Mutating a minibinder against a Paenibacillus larvae peptidase

The starting design is a 71-residue minibinder set against a C40 family peptidase from Paenibacillus larvae, of which the sequence shown may be a single domain. Nothing here has been made or tested at the bench: all structures and binding effects are computed.

Target: TSKDVTLSAKKSNKSAGKQHTEKPADKQVKPATSKDVTSTDKKSIVSKATRQIGVPYLWGGTSPNGFDCSGLVTYIFKQQGINLPRTSSGMYGVGTSVSNPEQGDLVFFADGGKVFHVGIYVGGNQFISATDDGVKIDSLGNRYWNKFYIGAKKVI

Starting design: MIKREKKLRVKEKKGGKTVVILEIYLSEDEDNNLYFEVNGVKLQVTKEEFQKLFEIYKKIRKKYGLPPNIQ

The binder gathers R4, K6, L26 and E28 from its first two strands, and F50 from its helix, around target W59. Binder R4 also pairs with target D68, while K6 and F54 lie against target Y57. Further along the helix, K58, R61 and K62 face the acidic target pair D132 and D133. The binder's tail, P67 to Q71, runs past target F116, H117 and Y144. Each variant is compared with the template, meaning the best design so far, and mutations always refer to the binder.

In the M1W/N69F variant, predicted recognition of the target is about the same. Position 1 finds no steady partner with either side chain. In the tail, N69 only grazes target F116 and Y144, whereas phenylalanine settles against both, along with H117, D132 and W145, and its backbone hydrogen-bonds to Y144. The extra packing brings no evident benefit, and the template stays.

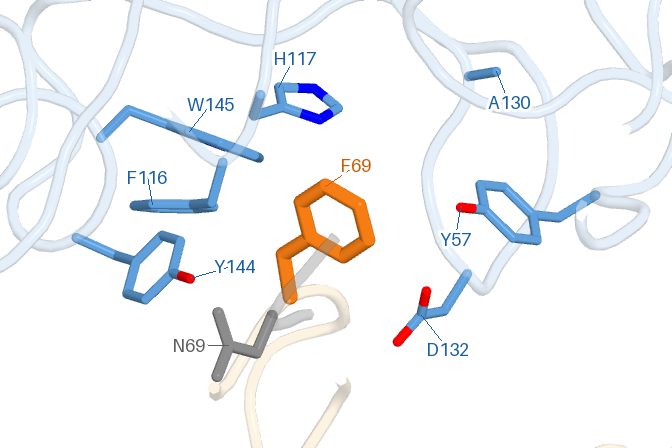
N69F near target F116, H117, Y144 and W145, with the old side chain in gray, the new one in orange and target residues in blue. Here and below, any dashes link polar atoms that lie close in one sampled model; the description keeps to bonds found in a majority of the models.

With Y57R applied, binding to the target is predicted to be enhanced. The binder's own Y57, on the helix, hardly reaches target D132, but arginine forms a salt bridge with it. Binder K58 also gains a hydrogen bond to the D132 backbone, while L26 loses its packing on target W59. A long, positive side chain plausibly suits this acidic loop better than an aromatic ring. This variant becomes the template.

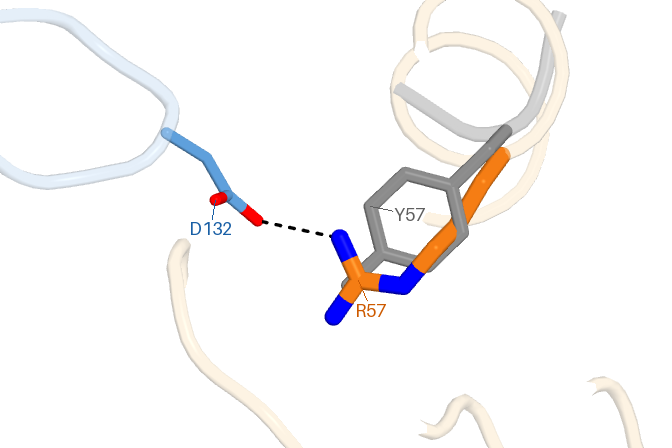
Binder Y57R beside target D132.

The modelled interface after K6M is about as stable as before. Methionine lies against target Y57 and W59 just as lysine does, which suggests that the hydrocarbon length matters more here than the charge. The mutation is not kept.

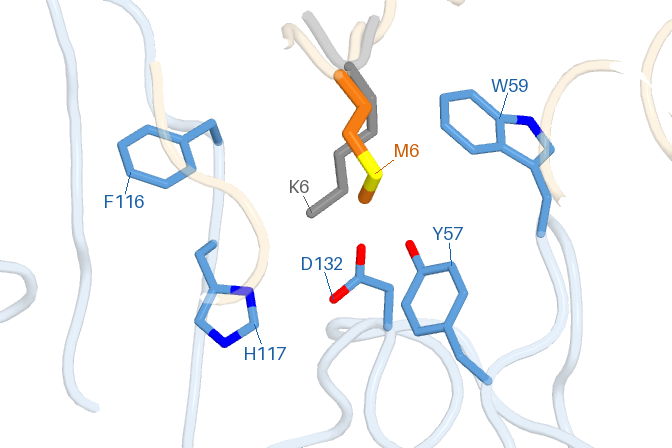
K6M with target Y57 and W59.

If I2D/R61I is made, binding is expected to be much poorer. In the template, I2 brushes target K114 and R61 forms salt bridges with target D132 and D133. The variant cannot be placed on the target reliably, so its contacts are unknown. Either the new acid near the N-terminus or the branched hydrophobe facing the aspartates could be responsible, and both are dropped.

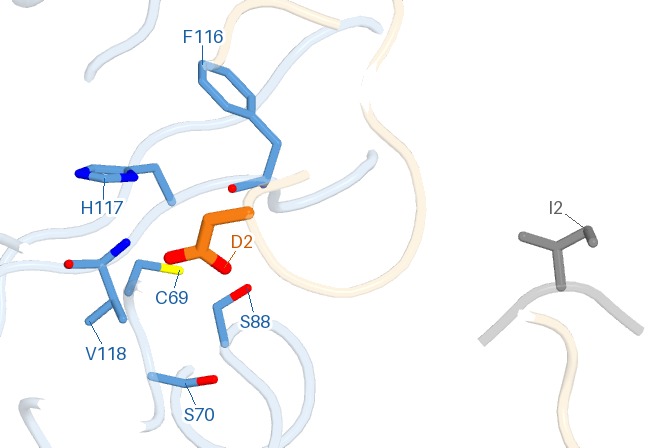
I2D overlaid on the template's pose, near target C69, S70, S88 and F116.

In the L26I/E28A/N69D variant, predicted recognition is far poorer, and no dependable binding mode emerges. Template L26 is marginal to target W59, but E28 both lies against it and hydrogen-bonds to it, which alanine's side chain cannot reproduce. N69, now resting on target T131 and W145, becomes an acid near an already acidic loop. Either is a plausible cost, and the template is unchanged.

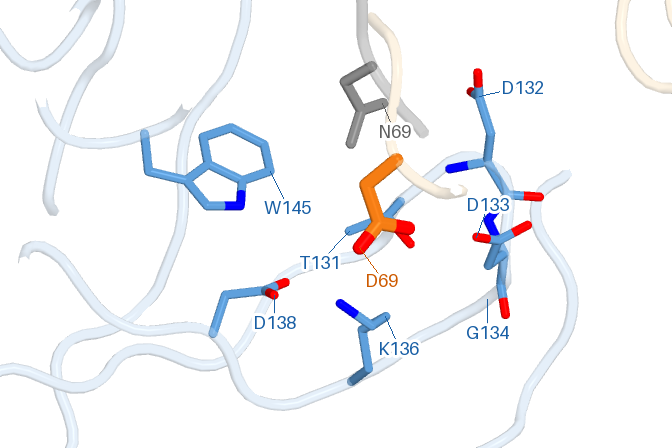
N69D overlaid on the template's pose, near target T131, D132, D133 and W145.

With N69P applied, modelled binding is reduced. Asparagine contacts target T131 and W145 and makes a backbone hydrogen bond to Y144, while proline keeps only a faint touch on W145. Proline has no amide hydrogen and restricts the backbone, so it probably disturbs the way the tail lies. N69 stays.

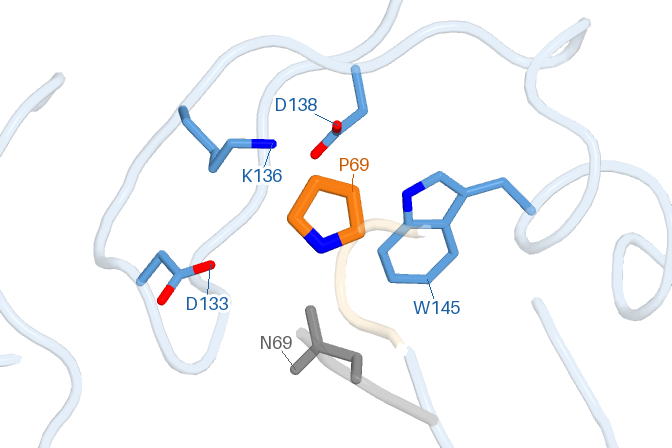
N69P near target D133 and W145, with the template laid onto the variant's pose.

The interface after L26V/E28L/I70M is predicted to be much less stable. Template L26 and I70 only skim target W59 and Y144, respectively, so the clearest contact at stake is E28's hydrogen bond to W59. Leucine cannot supply it. This is another setback involving E28, but the variant's placement is uncertain and the mutations cannot be separated. None is retained.

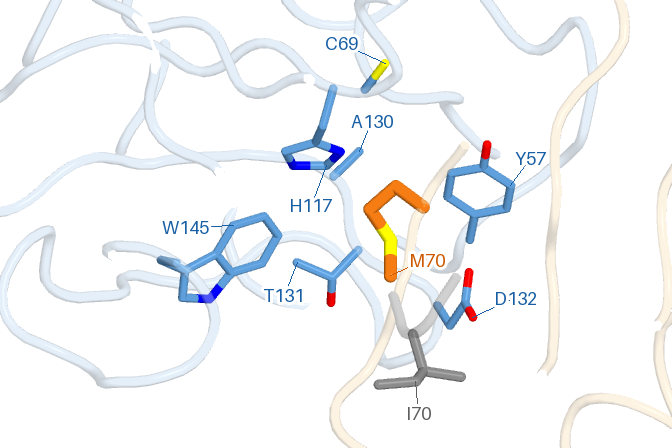
I70M overlaid on the template's pose, near target Y57, H117, D132 and W145.

If K6S/K58Y/R61K is made, predicted binding is poorer, again without a trustworthy pose. Serine is probably too short to cover target Y57 and W59 as lysine and methionine do. The other mutations alter K58, which hydrogen-bonds to the backbone of target D132, and R61, which pairs with D132 and D133. Their separate effects are unknown, and the template stands.

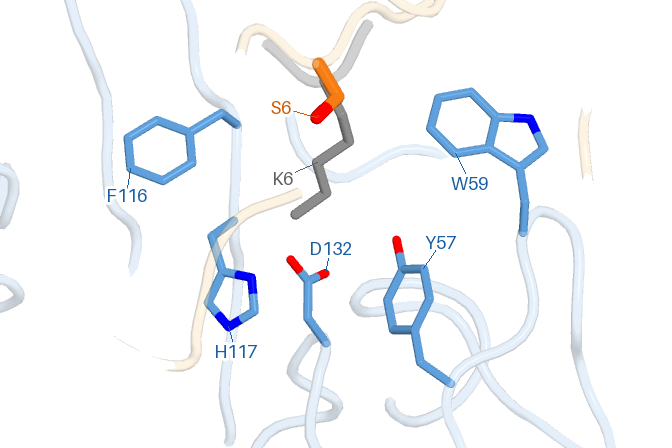
K6S overlaid on the template's pose, beside target Y57 and W59.

In the R4K/K6M variant, predicted recognition is better. R4 pairs with target D68 but also sits close to the like charge of target R86. Lysine keeps the salt bridge and the contact with W59, packs against D68, and no longer shows that clash of charges. M6 still covers target Y57 and W59, and the binder shifts, returning L26 to W59. Since K6M alone is neutral on this template, R4K is the likelier contributor, although the two may cooperate. Both are carried forward.

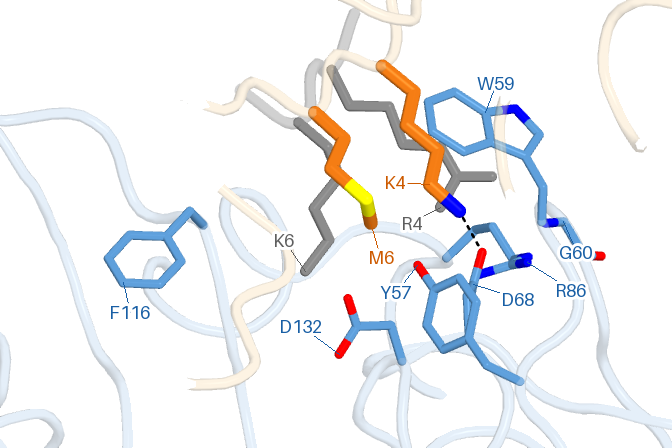
R4K/K6M with target Y57, W59, D68 and R86.

With R61S applied, binding is predicted to be greatly enhanced. Arginine's salt bridges to target D132 and D133 disappear, and serine scarcely meets D132. The binder repositions: K58 and P68 now pack against D132 and N69 hydrogen-bonds to target D111, while M6 leaves target Y57 and L26 leaves W59. One inference is that a small residue lets the helix and tail seat better, with R57 still supplying positive charge. The bulkier isoleucine and lysine variants fit this reading, though they carry other mutations too. This variant becomes the template.

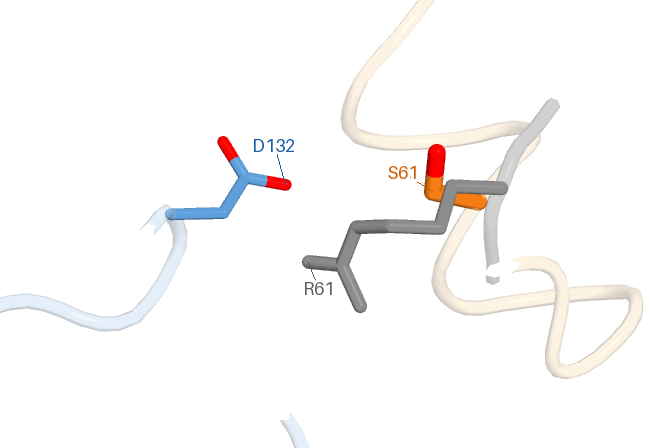
R61S beside target D132, with the previous template laid onto the variant's pose.

The modelled interface after L34H/F50Y is much less stable, and the binder's position is left unresolved. F50 rests against target W59, with L34 at the fringe of that contact. Both mutations add polarity to a hydrophobic cluster, which may hurt the contact with tryptophan or the binder's own packing. Neither is kept.

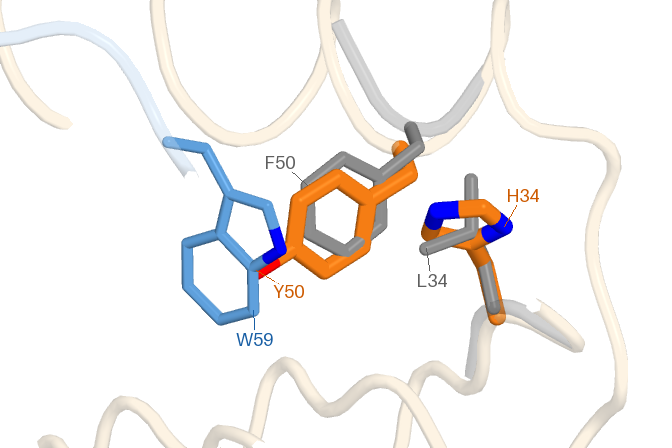
L34H/F50Y overlaid on the template's pose, beside target W59.

If N69P is made on the present template, binding is expected to be much poorer. N69 now hydrogen-bonds to target D111 and Y144 and lies against F116, whereas proline has no steady contact. The binder shifts and L26 regains target W59, but K7 loses its salt bridge to D111 and Q71 its backbone pairing with target C69. The penalty is larger this time, perhaps because more now depends on the tail. Asparagine remains.

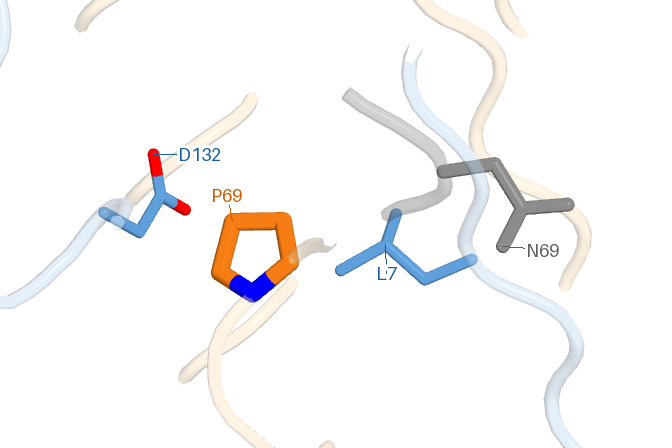
N69P near target L7 and D132, with the template laid onto the variant's pose.

In the F54M variant, predicted recognition is poorer. Phenylalanine spans target Y57 and W59, but methionine contacts only W59, and the pose moves. A broad, rigid ring seems to join these aromatics better than a flexible chain, so F54 stays.

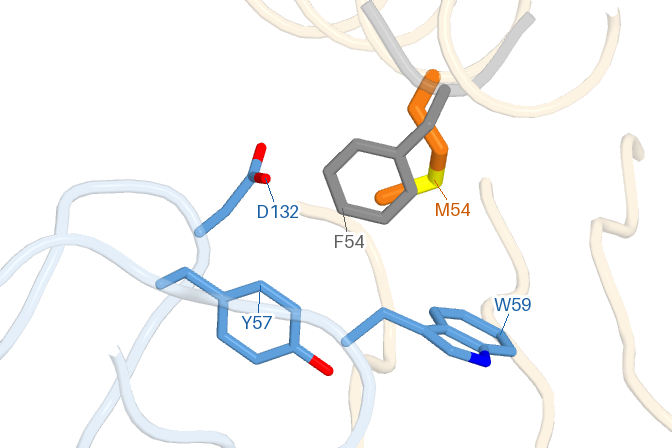
F54M with target Y57, W59 and D132.

With K4Q/L26R/P68E applied, modelled binding is sharply reduced, and no reliable pose is found. Template K4 hydrogen-bonds to target Y57, lies against W59 and forms a salt bridge with D68, which neutral glutamine cannot do. L26R puts a charge at the edge of the W59 cluster. P68E brings an acid to a position that packs on target D132 and makes a backbone hydrogen bond to Y144. Any of these could contribute, and all are set aside.

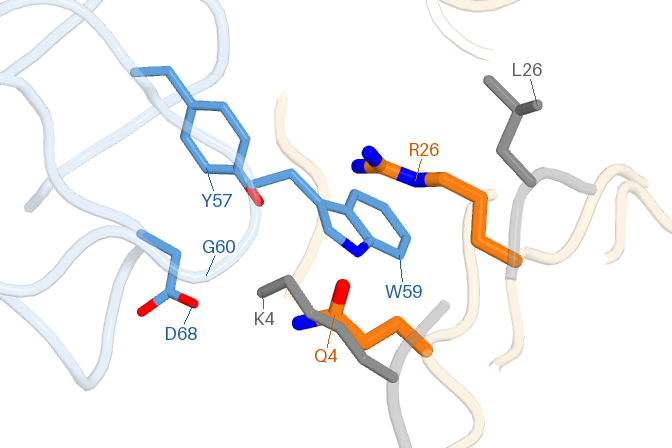
K4Q/L26R overlaid on the template's pose, near target Y57, W59 and D68.

The interface after Q71N is predicted to be less stable. Like glutamine, asparagine contacts target F116 and pairs backbone to backbone with C69. In a shifted pose it also adds hydrogen bonds to target A9, Y57 and S88, and packs against A9 and K10. These contacts do not explain the decline, and Q71 is retained.

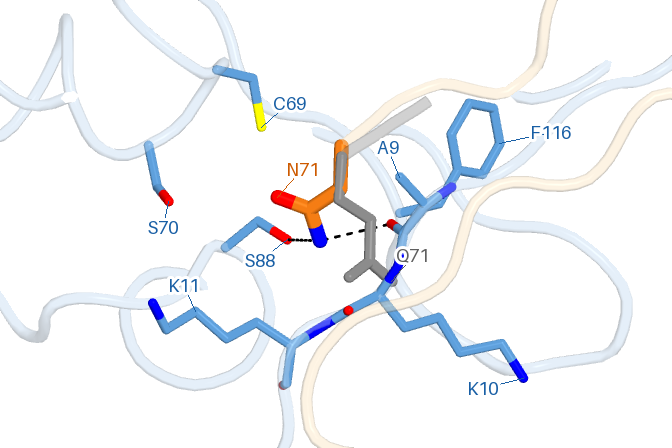
Q71N among target A9, K10, C69, S88 and F116.

If E5D/K13V/L34M is made, predicted binding is much poorer. E5 only grazes target W59 and K114, while aspartate forms a salt bridge with K114. Position 13 stays clear of the target, and position 34 remains marginal to W59. As the binder shifts, L26 meets W59 and the Q71 backbone hydrogen-bonds to target Y57. The contacts offer no reason for the loss, which might arise within the binder's fold. The template is unchanged.

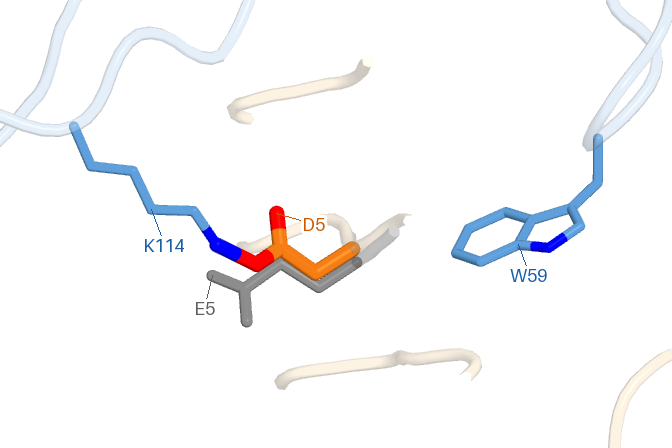
E5D with target W59 and K114.

In the K7R/E55K/P67R variant, predicted recognition is better. R7 keeps lysine's salt bridge to target D111, R67 lies against target Y144 as proline does, and position 55 has no steady contact before or after. The pose shifts, giving Q71 a hydrogen bond to the backbone of target V115 and taking M6 off W59. Added positive charge may suit the site's aspartates, but no single mutation can be credited. All three enter the template.

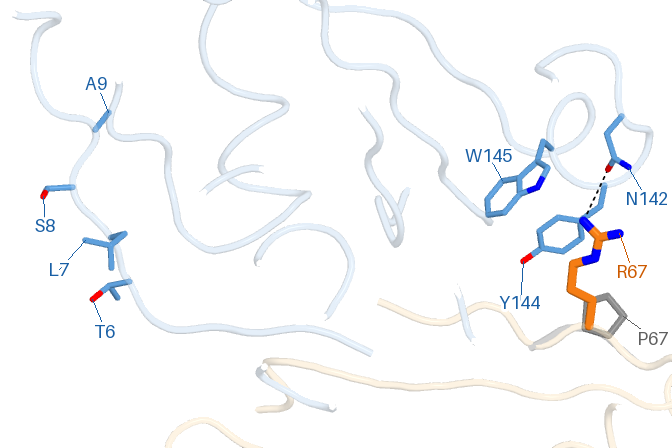
P67R near target N142, Y144 and W145.

With L26I/L34A/R57K applied, binding is expected to be greatly reduced, and the variant has no dependable placement. Both leucines only skim target W59, though they may support the binder's core. Lysine keeps the charge of R57 but may not reproduce its salt bridge to target D132. The causes cannot be separated, and the variant is dropped.

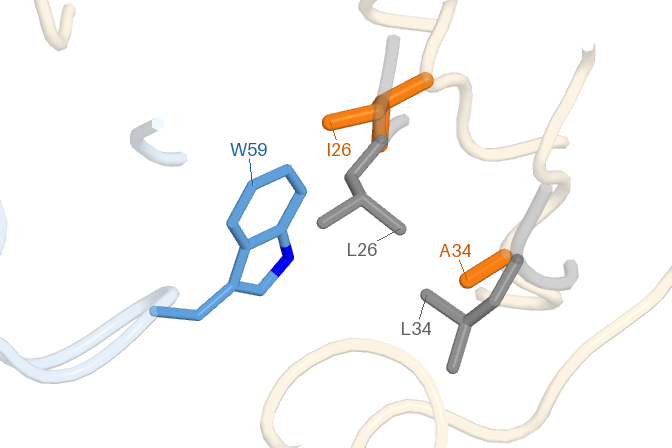
L26I/L34A overlaid on the template's pose, beside target W59.

The modelled interface after E5A/R67K/I70V is much less stable. Alanine gives up the salt bridge that E5 now makes with target K114 and just brushes W59. K67 still lies against target Y144 but approaches the like charge of K136. I70 packs on target Y57 and D132 and makes a backbone hydrogen bond to H117, whereas valine only packs against H117. The binder moves and M6 regains W59, but K62 loses target D133 and Q71 loses its hydrogen bonds to C69 and V115. The damage appears widespread, and the template stays.

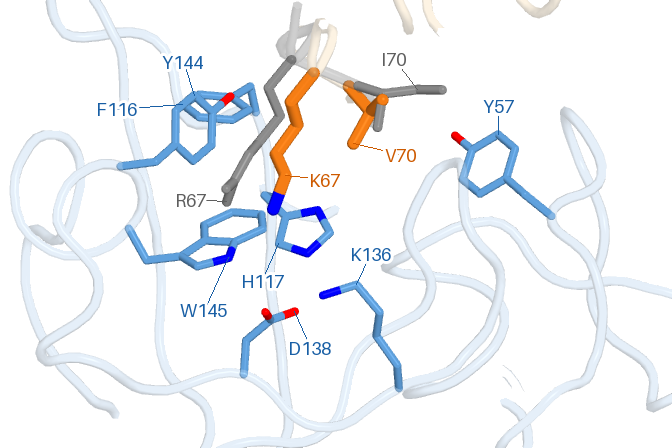
R67K/I70V near target Y57, H117, K136 and Y144.

The best design overall carries R4K/K6M/K7R/E55K/Y57R/R61S/P67R. It is predicted to bind far better than the starting design, and its interface is modelled with confidence.

Final design: MIKKEMRLRVKEKKGGKTVVILEIYLSEDEDNNLYFEVNGVKLQVTKEEFQKLFKIRKKISKKYGLRPNIQ

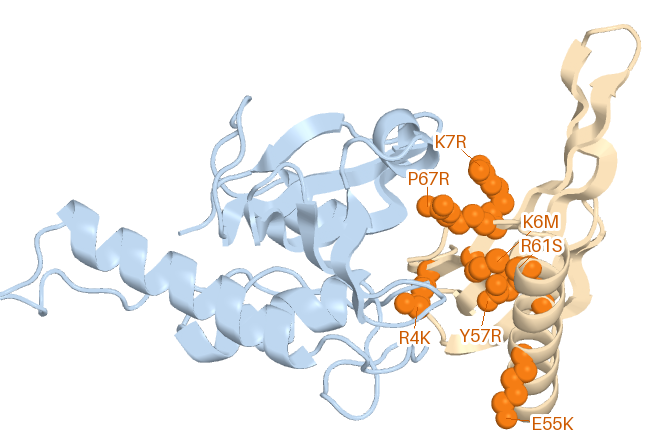
The whole final complex, with the target in pale blue, the binder in pale orange and the side chains that differ from the start as orange spheres.

Against this target, the predictions favor aromatic packing flanked by well-placed charges. Target Y57 and W59 suit phenylalanine at binder position 54, with F50 and the hydrogen-bonding E28 completing the cover of W59. Binder K4 meets target D68 while avoiding R86, R7 and R9 meet D111, and E5 meets K114. On the helix, R57, K58 and K62 engage target D132 and D133, while position 61 does better as a small serine than as an arginine, despite the salt bridges given up.

In the tail, the predictions favor R67 and P68 against target Y144, N69 between F116 and Y144, I70 reaching Y57, D132 and H117, and Q71 hydrogen-bonding to the backbone at C69 and V115. The clearest things to avoid are proline at 69, methionine at 54 and asparagine at 71. Variants that replace E28, change L26 or L34, add polarity around target W59 or put acids in the tail also fare badly, though that evidence comes only from combined mutations. Extra contacts alone are a poor guide to predicted binding, so each is best judged together with how the whole binder sits.